# Changing a Minibinder One Step at a Time Against an SGNH/GDSL Hydrolase Family Protein

The target is an SGNH/GDSL hydrolase family protein from Mycobacteriaceae.

Target sequence: MRWATRQLGAAVCAVAAVIAGCSGTRTVQSESPPSPQGTSTAEPTGAPPASGGVRYLALGDSLTQGVGAVDETTGAFPALLAEHWRADGCDVELQNAGISGYTAGQILAEQVPQIESFQPTIVTFQAGGNDIANGIPIDEYRDNVKQVLSSAKGSGARVIVLAQNDWARSPVGVDYGESVPSQRAAYDDVLIEEASAHNAEFVDLRELYKQQADEGQWVEDGVHPTPEAYQQWADELTEKVPAPCK

Starting binder sequence: SSVSLSSLSEDQLRRLARIALFLFYSHSGRNEKLARRAEGFSPREYARFLLSFIRAIRPDNPGSRARLPFELSDAAKEQLARALENVLGEDFR

A model of the two together, with the target as the first chain:
């Protein structure tokens, strides 16, 4: 079973371990460990994060879940970004809600309700490739995006919107043909427009995505990014969304 | 329109396997049974699986018994037909 899609190249075997990984990726929560207990005056254990901590909810599909990472829990871009913010002094609790295969409509139905229970201070939203793959019309995609952003902004969270990666130039995307680049571009325009309309921040990684596509940074399934690609996403996100606790 | 697995190049086999896996990624949603069904497939099994659905995605074959483990929209069927044509050289609409 551990023959995951991350190891497709050895036998051209593709496995649905990607899908089974969905159950393990939503559990990344940055819980403070108990204080070290090496002194006679140790603080009580289990103290919650300090007031004003970063509560990061990541909404998305396989790209948010981290399909293609060595370990989806630690190698997904939301986890890597949270580690950057922690290194900069933030107290970060991450909830990665990303699930492989999700459309914007499925995110709205199944992940957006987690805003209420988690009470995020910052949200990332990433979707669109599965909408295209499922033939979801652009007007339906737009309506779902509007509702996701309205809900996230209505909670008072800072909202970051990401474009699709350059899967149109992946081995799979190339085989799907010449319409995929224009579909990707049109659906990214929806994200840009709706982010602006909702006062959410569109953080544009598309130049990085292009460079990674030029370098062929796909895992063996021919569509998901390499672990190195995810690290580069997190590095650029850190530059564009510096430590939100400051 | 009947493509034999034994006639596929290594490149065609790999590309078909990737397309099949992409369909599972993009159409599984929360369906863990669907995910687990694909879990043990070899590249040949993925290619055979995909080729078995060619009849199901052709609009002029209404009596087809071939089925995908998930539903495809008409738009998704057209995208898949184009992908198969690019890999196999067969004419899909």
């Amino acid at each position: 079973m551990r023959w995951a899609t991350r190891q497709l190249g050895a036998a051209v075997c593709a496995v649905a371990a990607v899908i089974a990984g969905c159950s393990g990726t939503r559990t990344v929560q940055s819980e403070s460990p108990p204080s070290p207990q090496g002194t006679s005056t140790a603080e009580p254990t289990g103290a919650p994060p300090a007031s004003g901590g970063v509560r990061y909810l990541a909404l998305g599909d396989s790209l948010t879940q981290g399909v293609g990472a060595v370990d989806e829990t630690t190698g997904a871009f939301p986890a890597l970004l949270a580690e950057h913010w922690r290194a900069d002094g933030c107290d970060v609790e991450l909830q990665n809600a990303g699930i492989s295969g999700y459309t914007a409509g499925q995110i709205l139905a199944e992940q957006v309700p987690q805003i209420e229970s988690f009470q995020p201070t910052i949200v990332t939203f990433q979707a669109g490739g599965n909408d295209i793959a499922n033939g979801i019309p652009i007007d339906e995609y737009r309506d779902n995006v509007k509702q996701v952003l309205s809900s996230a902004k209505g909670s008072g969270a800072r909202v970051i919107v990401l474009a699709q990666n350059d899967w149109a130039r992946s081995p799979v995307g190339v085989d799907y043909g010449e319409s995929v680049p224009s579909q990707r571009a049109a659906y990214d325009d929806v994200l840009i427009e709706e982010a602006s309309a909702h006062n959410a921040e569109f953080v544009d990684l598309r130049e990085l995505y292009k460079q990674q596509a030029d370098e062929g940074q796909w895992v063996e399934d021919g569509v998901h990014p390499t672990p190195e690609a995810y690290q580069q996403w997190a590095d650029e996100l850190t530059e564009k969304v510096p430590a939100p606790c400051k | 329109s009947s493509v034999s697995l034994s006639s596929l190049s290594e490149d065609q086999l790999r590309r078909l396997a990737r397309i099949a896996l992409f369909l599972f990624y993009s159409h599984s949603g929360r369906n863990e049974k669907l995910a687990r069904r694909a879990e043990g497939f070899s590249p040949r099994e993925y290619a055979r699986f995909l080729l078995s659905f060619i009849r199901a995605i052709r609009p002029d074959n209404p009596g087809s018994r071939a089925r995908l483990p998930f539903e495809l929209s008409d738009a998704a069927k057209e995208q898949l037909a184009r992908a198969l044509e690019n890999v196999l050289g067969e004419d899909f609409r």

Every structure and every outcome described here was computed by a predictive model; none has been checked by experiment.

## Trial 1: G29P and E39Y

This variant of the starting binder, the first working design, carried two substitutions, G29P in a loop and E39Y in another loop. Predicted binding was far weaker, so neither was kept. The binder's G29 had only grazed the target's I99, S100 and Y102, while P29 rested firmly against I99 and Y102. E39 had no steady partner; Y39 gained a hydrogen bond to the target's D221 and lay against it. The binder also shifted, and its E32 and R36 picked up polar contacts with the target's Q65 and E72. The contacts alone do not explain so large a loss, and the two substitutions cannot be separated here.

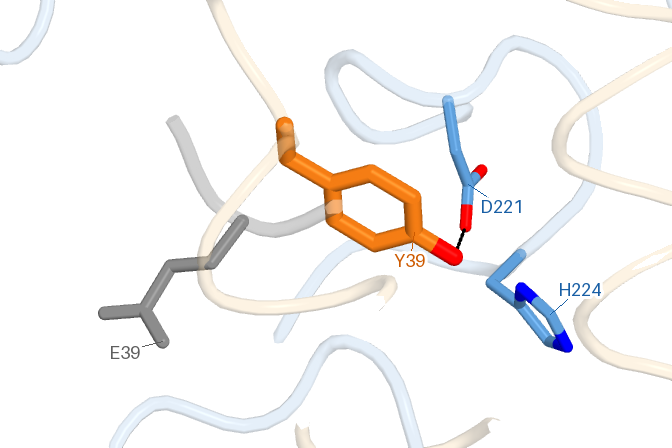
Close-up of E39Y near target residues D221 and H224, with the old side chain in gray, the new one in orange and the target in blue. In every panel, a dashed line is a polar contact in that particular model; some don't hold up in repeat predictions, and the text doesn't count them.

## Trial 2: R15D and Q79E

The next variant changed two helix positions of the working design, R15D in helix 1 and Q79E in helix 4. It came out far behind in the prediction and was set aside. R15 had formed a salt bridge with the target's D175, and Q79 had hydrogen-bonded to the backbone of I132 while resting on Y176. With both changes, the prediction offered no dependable placement of the binder. One likely contributor is charge: D15 would put a negative side chain where a positive one had faced the acidic D175. The share owed to Q79E is unknown.

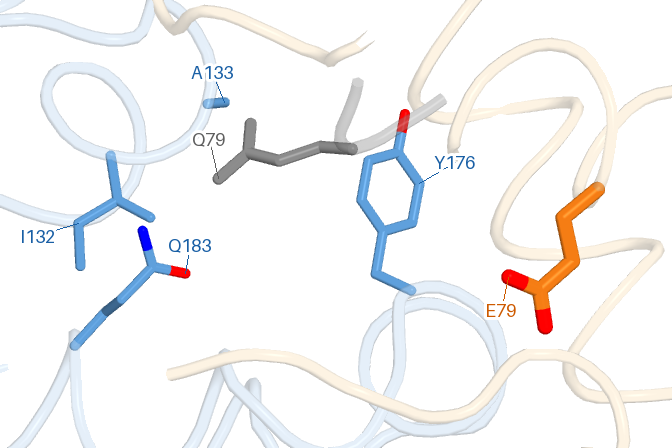
Close-up of Q79E near target residues I132, A133, Y176 and Q183.

## Trial 3: L80W

Here a single helix 4 substitution, L80W, was made in the working design. It was predicted to impair binding, plainly though not drastically, and was not carried forward. L80 had only brushed the target's Y176, whereas W80 lay squarely against it. In the shifted pose, however, the binder's I19 lost its own contact with Y176. Perhaps the much larger tryptophan gained its place at the expense of a contact that already worked.

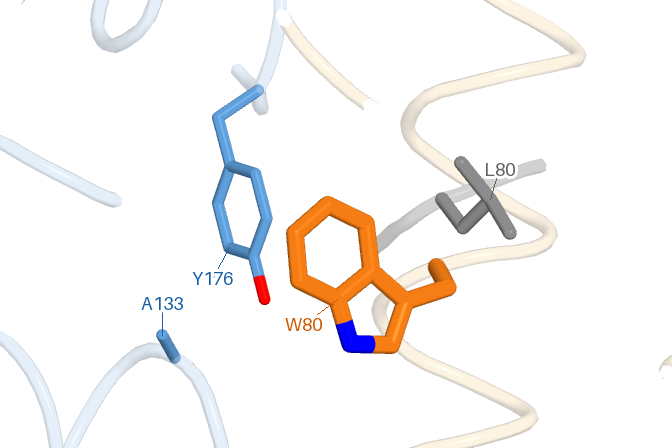
Close-up of L80W near target residues A133 and Y176.

## Trial 4: Y46F

This variant carried Y46F, in helix 3 of the binder. Predicted binding was essentially unchanged, and the working design stayed as it was. Y46 had no lasting contact with the target; F46 settled against A4. The pose moved a little, and the binder's L21 also reached the target's A4 and L8. Phenylalanine differs from tyrosine only in lacking the hydroxyl, so a small effect is unsurprising, and the added nonpolar contacts brought no visible predicted benefit.

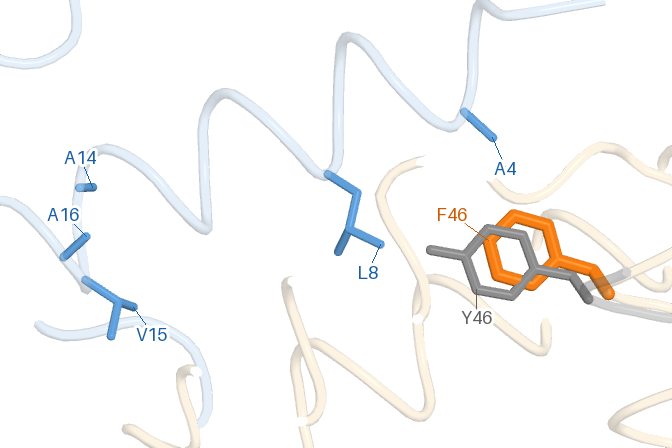
Close-up of Y46F near target residues A4, L8, A14, V15 and A16.

## Trial 5: Y25W

At position 25, in helix 1, tyrosine was replaced by tryptophan. The variant finished level with the working design in the prediction, and Y25 was retained. Y25 had rested on the target's D221 and H224. W25 kept H224, exchanged D221 for S100, and its backbone hydrogen-bonded to the backbone of G101 as the pose shifted. One large aromatic side chain had replaced another, which may be why the contacts changed partners without a net predicted effect.

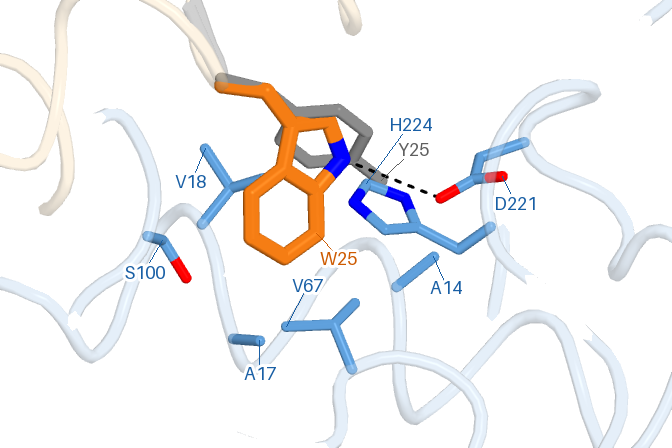
Close-up of Y25W near target residues A14, A17, V18, V67, S100, D221 and H224.

## Trial 6: R18I

The substitution R18I removed a charged side chain from the middle of helix 1. The predicted effect was strongly negative, and the working design kept its arginine. R18 had hydrogen-bonded to the backbone of the target's E220 and lain along D221 and G222. With I18, no trustworthy placement of the binder emerged. Isoleucine has neither a positive charge nor a side chain able to hydrogen-bond, so it probably could not replace what arginine did beside this acidic stretch.

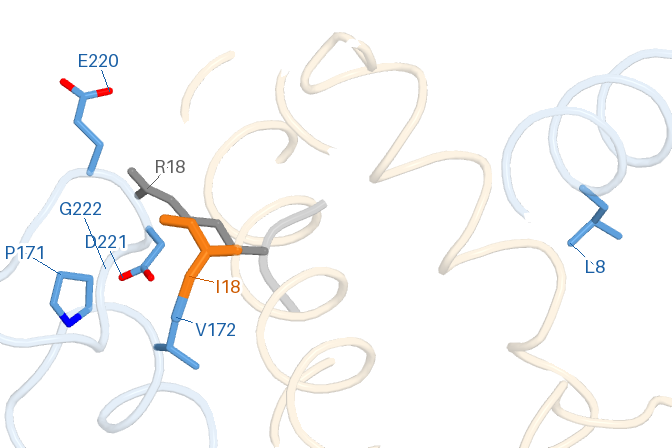
Close-up of R18I near target residues L8, P171, V172, E220, D221 and G222.

## Trial 7: R15K and A83F

Two helix positions changed together, R15K in helix 1 and A83F in helix 4. Predicted binding was far weaker than for the working design, and both were dropped. R15 had paired with the target's D175, and A83 had sat against Y176. The variant gave no reliable pose in which to see what replaced them. Lysine keeps the positive charge, so loss of charge cannot be the reason. Phenylalanine is much bulkier than alanine and may have been too large for its place, but the pair leaves this open.

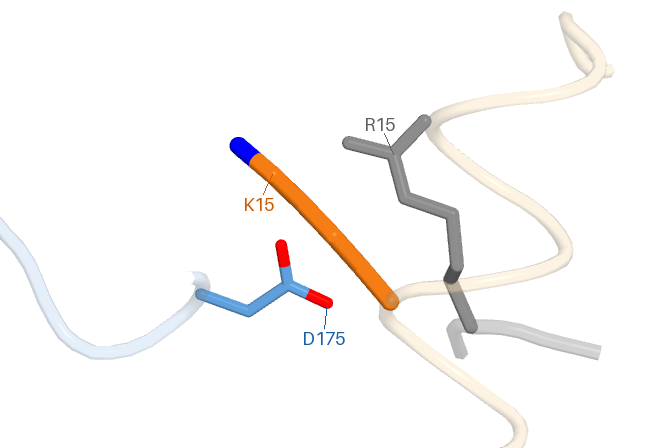
Close-up of R15K near target residue D175.

## Trial 8: Y25E

Position 25 in helix 1 was changed again, this time from tyrosine to glutamate. Predicted binding was stronger, and Y25E became part of the working design. The contacts of Y25 with the target's D221 and H224 gave way to a salt bridge between E25 and the target's R6, in a slightly shifted pose. E25 also came near D221, which has the same charge and should be unfavorable. The attraction to R6 probably outweighed that cost, an option that the uncharged Y25W did not have.

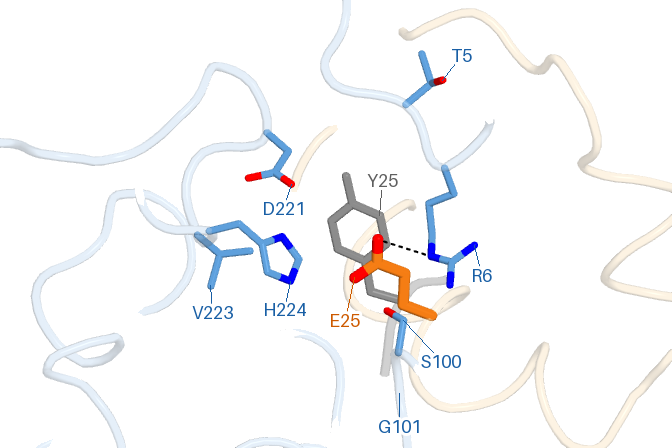
Close-up of Y25E near target residues T5, R6, S100, G101, D221, V223 and H224.

## Trial 9: G29K and A76S

Built on the design containing E25, this variant combined G29K in the loop after helix 1 with A76S in helix 4. It was predicted to bind about as well as the working design, which was left alone. G29 had only skimmed the target's Y102, while K29 lay against I99 and Y102. S76 kept alanine's contact with N134 and added a hydrogen bond to the backbone of A133. Serine is only slightly larger than alanine, which fits the mild result, though opposing effects from the two changes could also have cancelled.

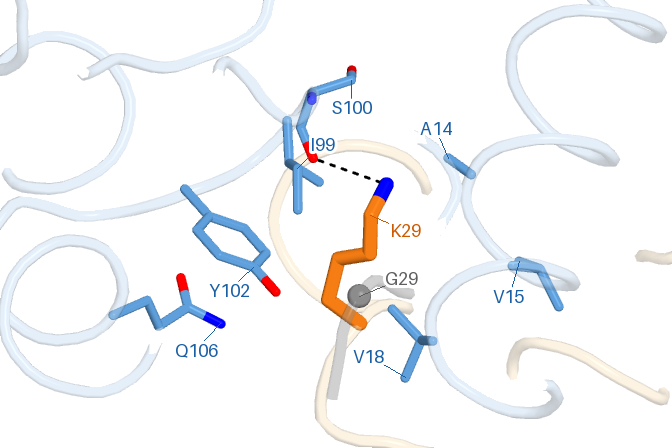
Close-up of G29K near target residues A14, V15, V18, I99, S100, Y102 and Q106.

## Trial 10: A83G

The variant A83G trimmed a helix 4 side chain down to a hydrogen. It came out behind the working design by a plain margin and was not adopted. A83 had rested against the target's Y176; G83 made only fleeting contact with Y176 and D175. The likely reason is the loss of alanine's methyl group, small as it is, from a nonpolar contact with the tyrosine.

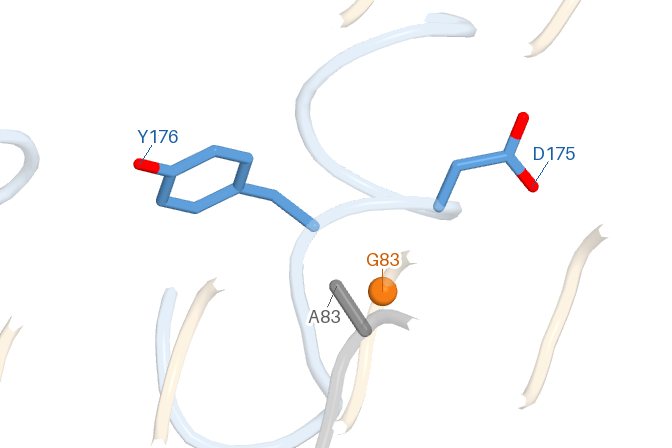
Close-up of A83G near target residues D175 and Y176.

## Trial 11: S26E and A75H

This pair placed S26E in helix 1 and A75H in helix 4. Predicted binding fell far below that of the working design, and both substitutions were left out. S26 had hydrogen-bonded to the target's N130; E26 instead hydrogen-bonded to N134 and leaned on G101. Position 75 touched G135 both before and after. The pose shifted, and the binder's R30 lost its contact with the target's Q106. Glutamate is larger than serine and charged, which may have disturbed a close fit, but the contacts do not settle which change did the harm.

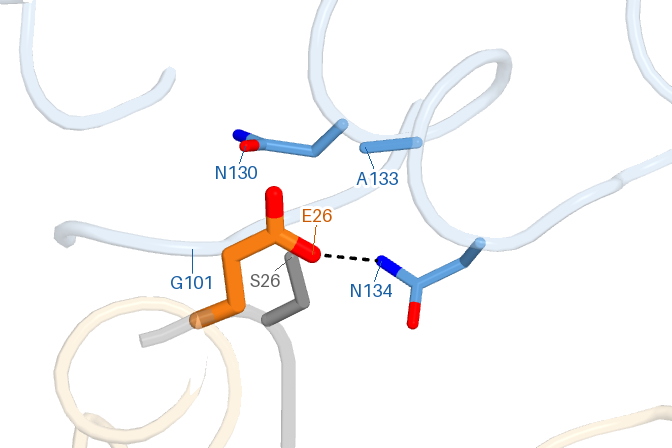
Close-up of S26E near target residues G101, N130, A133 and N134.

## Trial 12: R18W and L21M

Two helix 1 substitutions were combined, R18W and L21M. The variant was predicted to bind much more weakly, and the working design was unchanged. R18 had held the backbone of the target's E220 and covered D221 and G222, while L21 had lain against W3 and D221. In a different pose, W18 hydrogen-bonded to N130 and touched A133, W167 and Y176, and M21 hardly met W3. As with R18I, the positive charge beside the acidic residues was gone, which probably mattered; the part played by L21M is unresolved.

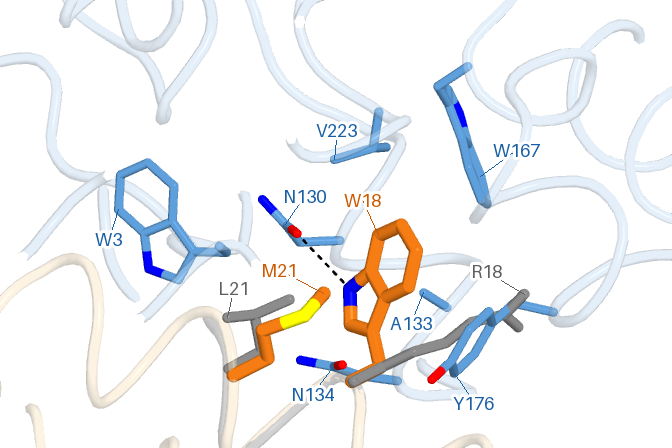
Close-up of R18W and L21M near target residues W3, N130, A133, N134, W167, Y176 and V223, with the old binder laid onto the new pose.

## Trial 13: G29P and A38L

Proline returned at loop position 29, now paired with A38L in helix 2. The variant came out ahead in the prediction, and both substitutions joined E25 in the working design. G29 had only skimmed the target's Y102; P29 sat against I99. Position 38 had no steady contact with the target in either form. Elsewhere, the binder's R30 gained contact with Y102, and E25 was no longer close to the like-charged D221. Relief of that repulsion may have helped, but the gain cannot be assigned to either substitution.

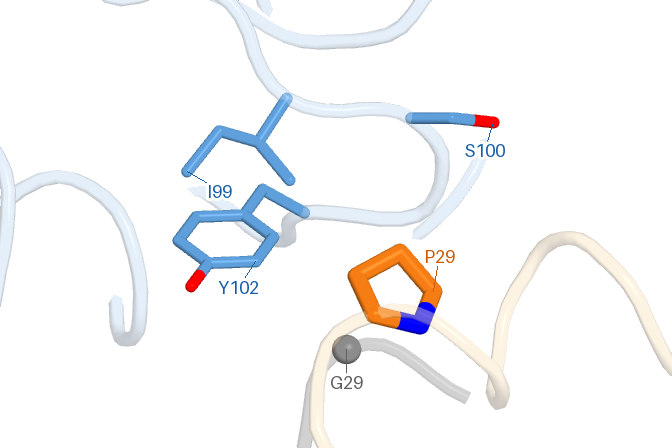
Close-up of G29P near target residues I99, S100 and Y102.

## Trial 14: A76T

At helix 4 position 76, alanine was replaced by threonine. The predicted effect was strongly negative, and A76 stayed. Threonine kept the contact with the target's N134 and added hydrogen bonds to the backbone of N134 and G135, while the binder's I19 gained contact with Y176. These apparent gains do not explain the result. Threonine is bulkier than alanine or serine, so crowding is possible, but the contacts do not show it.

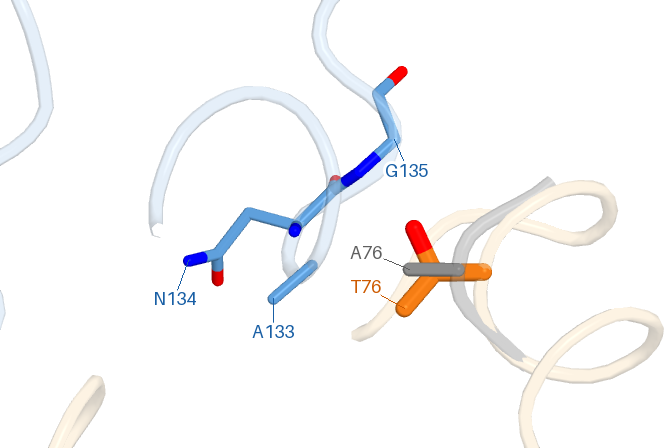
Close-up of A76T near target residues A133, N134 and G135.

## Trial 15: Q79R

The substitution Q79R put a positive charge into helix 4. The prediction showed no meaningful difference, and the working design kept glutamine. Both side chains hydrogen-bonded to the backbone of the target's I132 and rested on Y176. Since arginine is also long and polar, it could plausibly do the same job.

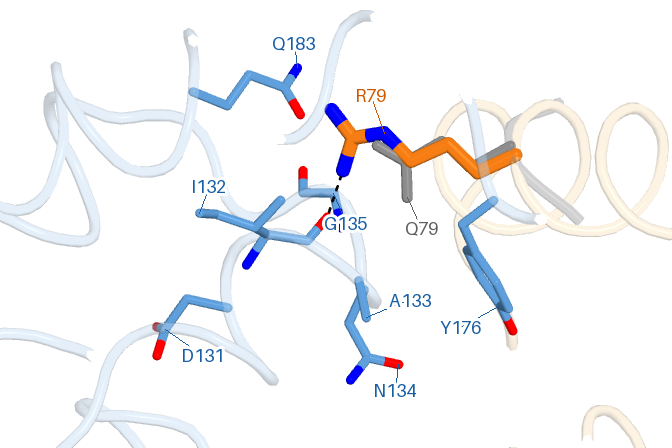
Close-up of Q79R near target residues D131, I132, A133, N134, G135, Y176 and Q183.

## Trial 16: A75K

In this variant, A75 in helix 4 became lysine. Predicted binding held steady, and the substitution was not carried forward. A75 had just met the target's G135, and K75 lay against it more fully. Glycine offers no side chain to pair with lysine's charge, which may be why the extra contact added little.

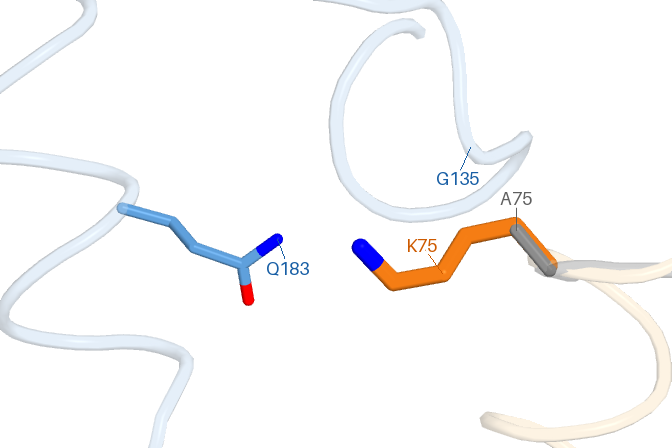
Close-up of A75K near target residues G135 and Q183.

## Trial 17: F22V

The substitution F22V shortened a nonpolar side chain in helix 1. It was predicted to impair binding by a plain margin, and F22 was kept. Phenylalanine had touched the target's A133, V172, Y176 and V223; valine held on to only V172 and V223. The smaller, non-aromatic side chain probably left part of this nonpolar surface uncovered.

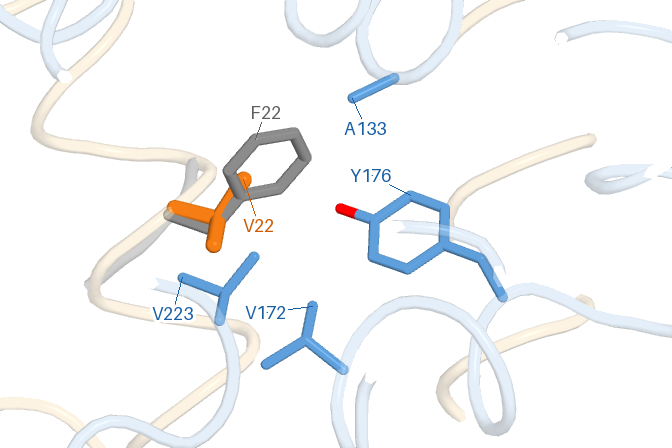
Close-up of F22V near target residues A133, V172, Y176 and V223, with the old binder laid onto the new pose.

## Trial 18: S73E

Loop position 73 was changed from serine to glutamate. The variant matched the working design in the prediction, and serine remained. S73 had hydrogen-bonded to the backbone of the target's N134, but E73 only skimmed N134 and G135. The binder's Q79 also lost its hydrogen bond to the backbone of I132. The contacts do not explain why these losses carried no predicted cost.

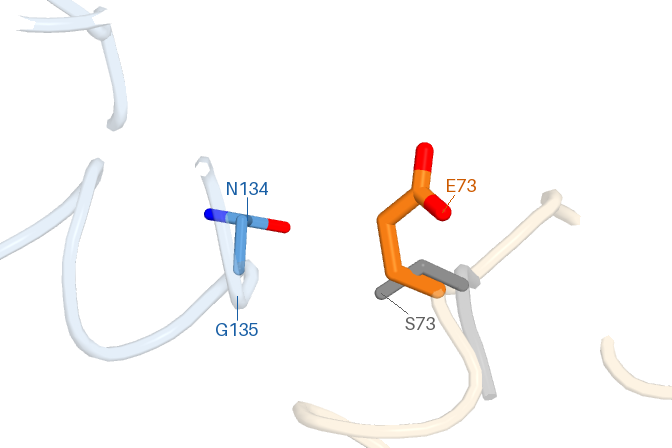
Close-up of S73E near target residues N134 and G135.

## The final design

The best design overall was the variant from Trial 13, which carried Y25E, G29P and A38L. Its predicted binding was far stronger than that of the starting binder, and its modelled interface was confident.

Final binder sequence: SSVSLSSLSEDQLRRLARIALFLFESHSPRNEKLARRLEGFSPREYARFLLSFIRAIRPDNPGSRARLPFELSDAAKEQLARALENVLGEDFR

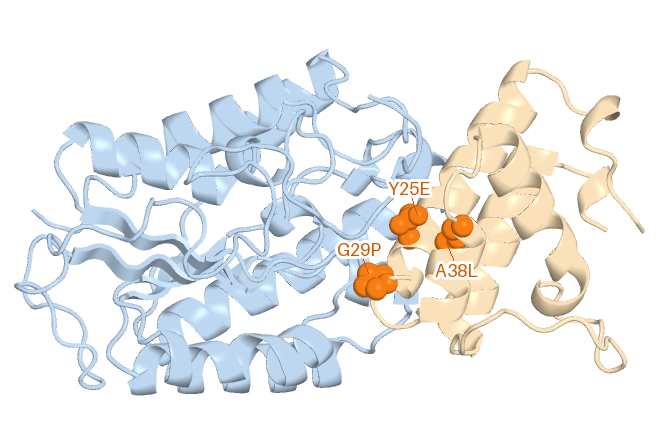
The whole final complex, with the target in pale blue, the binder in pale orange and the side chains that differ from the start shown as orange spheres.

## What this target wants from a binder

The predictions favor a helix 1 that presents charge and nonpolar surface in the right places. Position 18 needs arginine beside the target's E220, D221 and G222: both variants without it fared far worse, although one also changed L21. Arginine at 15 pairs with D175, and both replacements, aspartate and lysine, failed badly, but each came with a second change. Position 22 needs a large aromatic side chain to cover A133, V172, Y176 and V223. At position 25, glutamate suits the target's R6 better than tyrosine or tryptophan, which were about equal.

Helix 4 calls for small side chains at two places. Alanine at 83 was favored over glycine, and phenylalanine there remains suspect because it was tested only alongside R15K. Position 76 kept alanine; serine appeared tolerable in combination, but threonine did not. Tryptophan at 80 is best avoided.

Other positions are more forgiving. Phenylalanine at 46, glutamate at 73, lysine at 75 and arginine at 79 changed little in the predictions. Proline at 29 was part of one much weaker pair and one stronger pair, built on different designs, so its own value is uncertain, as is that of leucine at 38. Tyrosine at 39 and glutamate at 26 belong on the list of cautions, since each appeared in a pair that fared far worse.

The broader lesson is that new contacts did not guarantee stronger predicted binding. The predictions favor keeping the arginines near the acidic residues, the phenylalanine on the nonpolar patch and the small residues of helix 4, and adding charge where an opposite charge is waiting.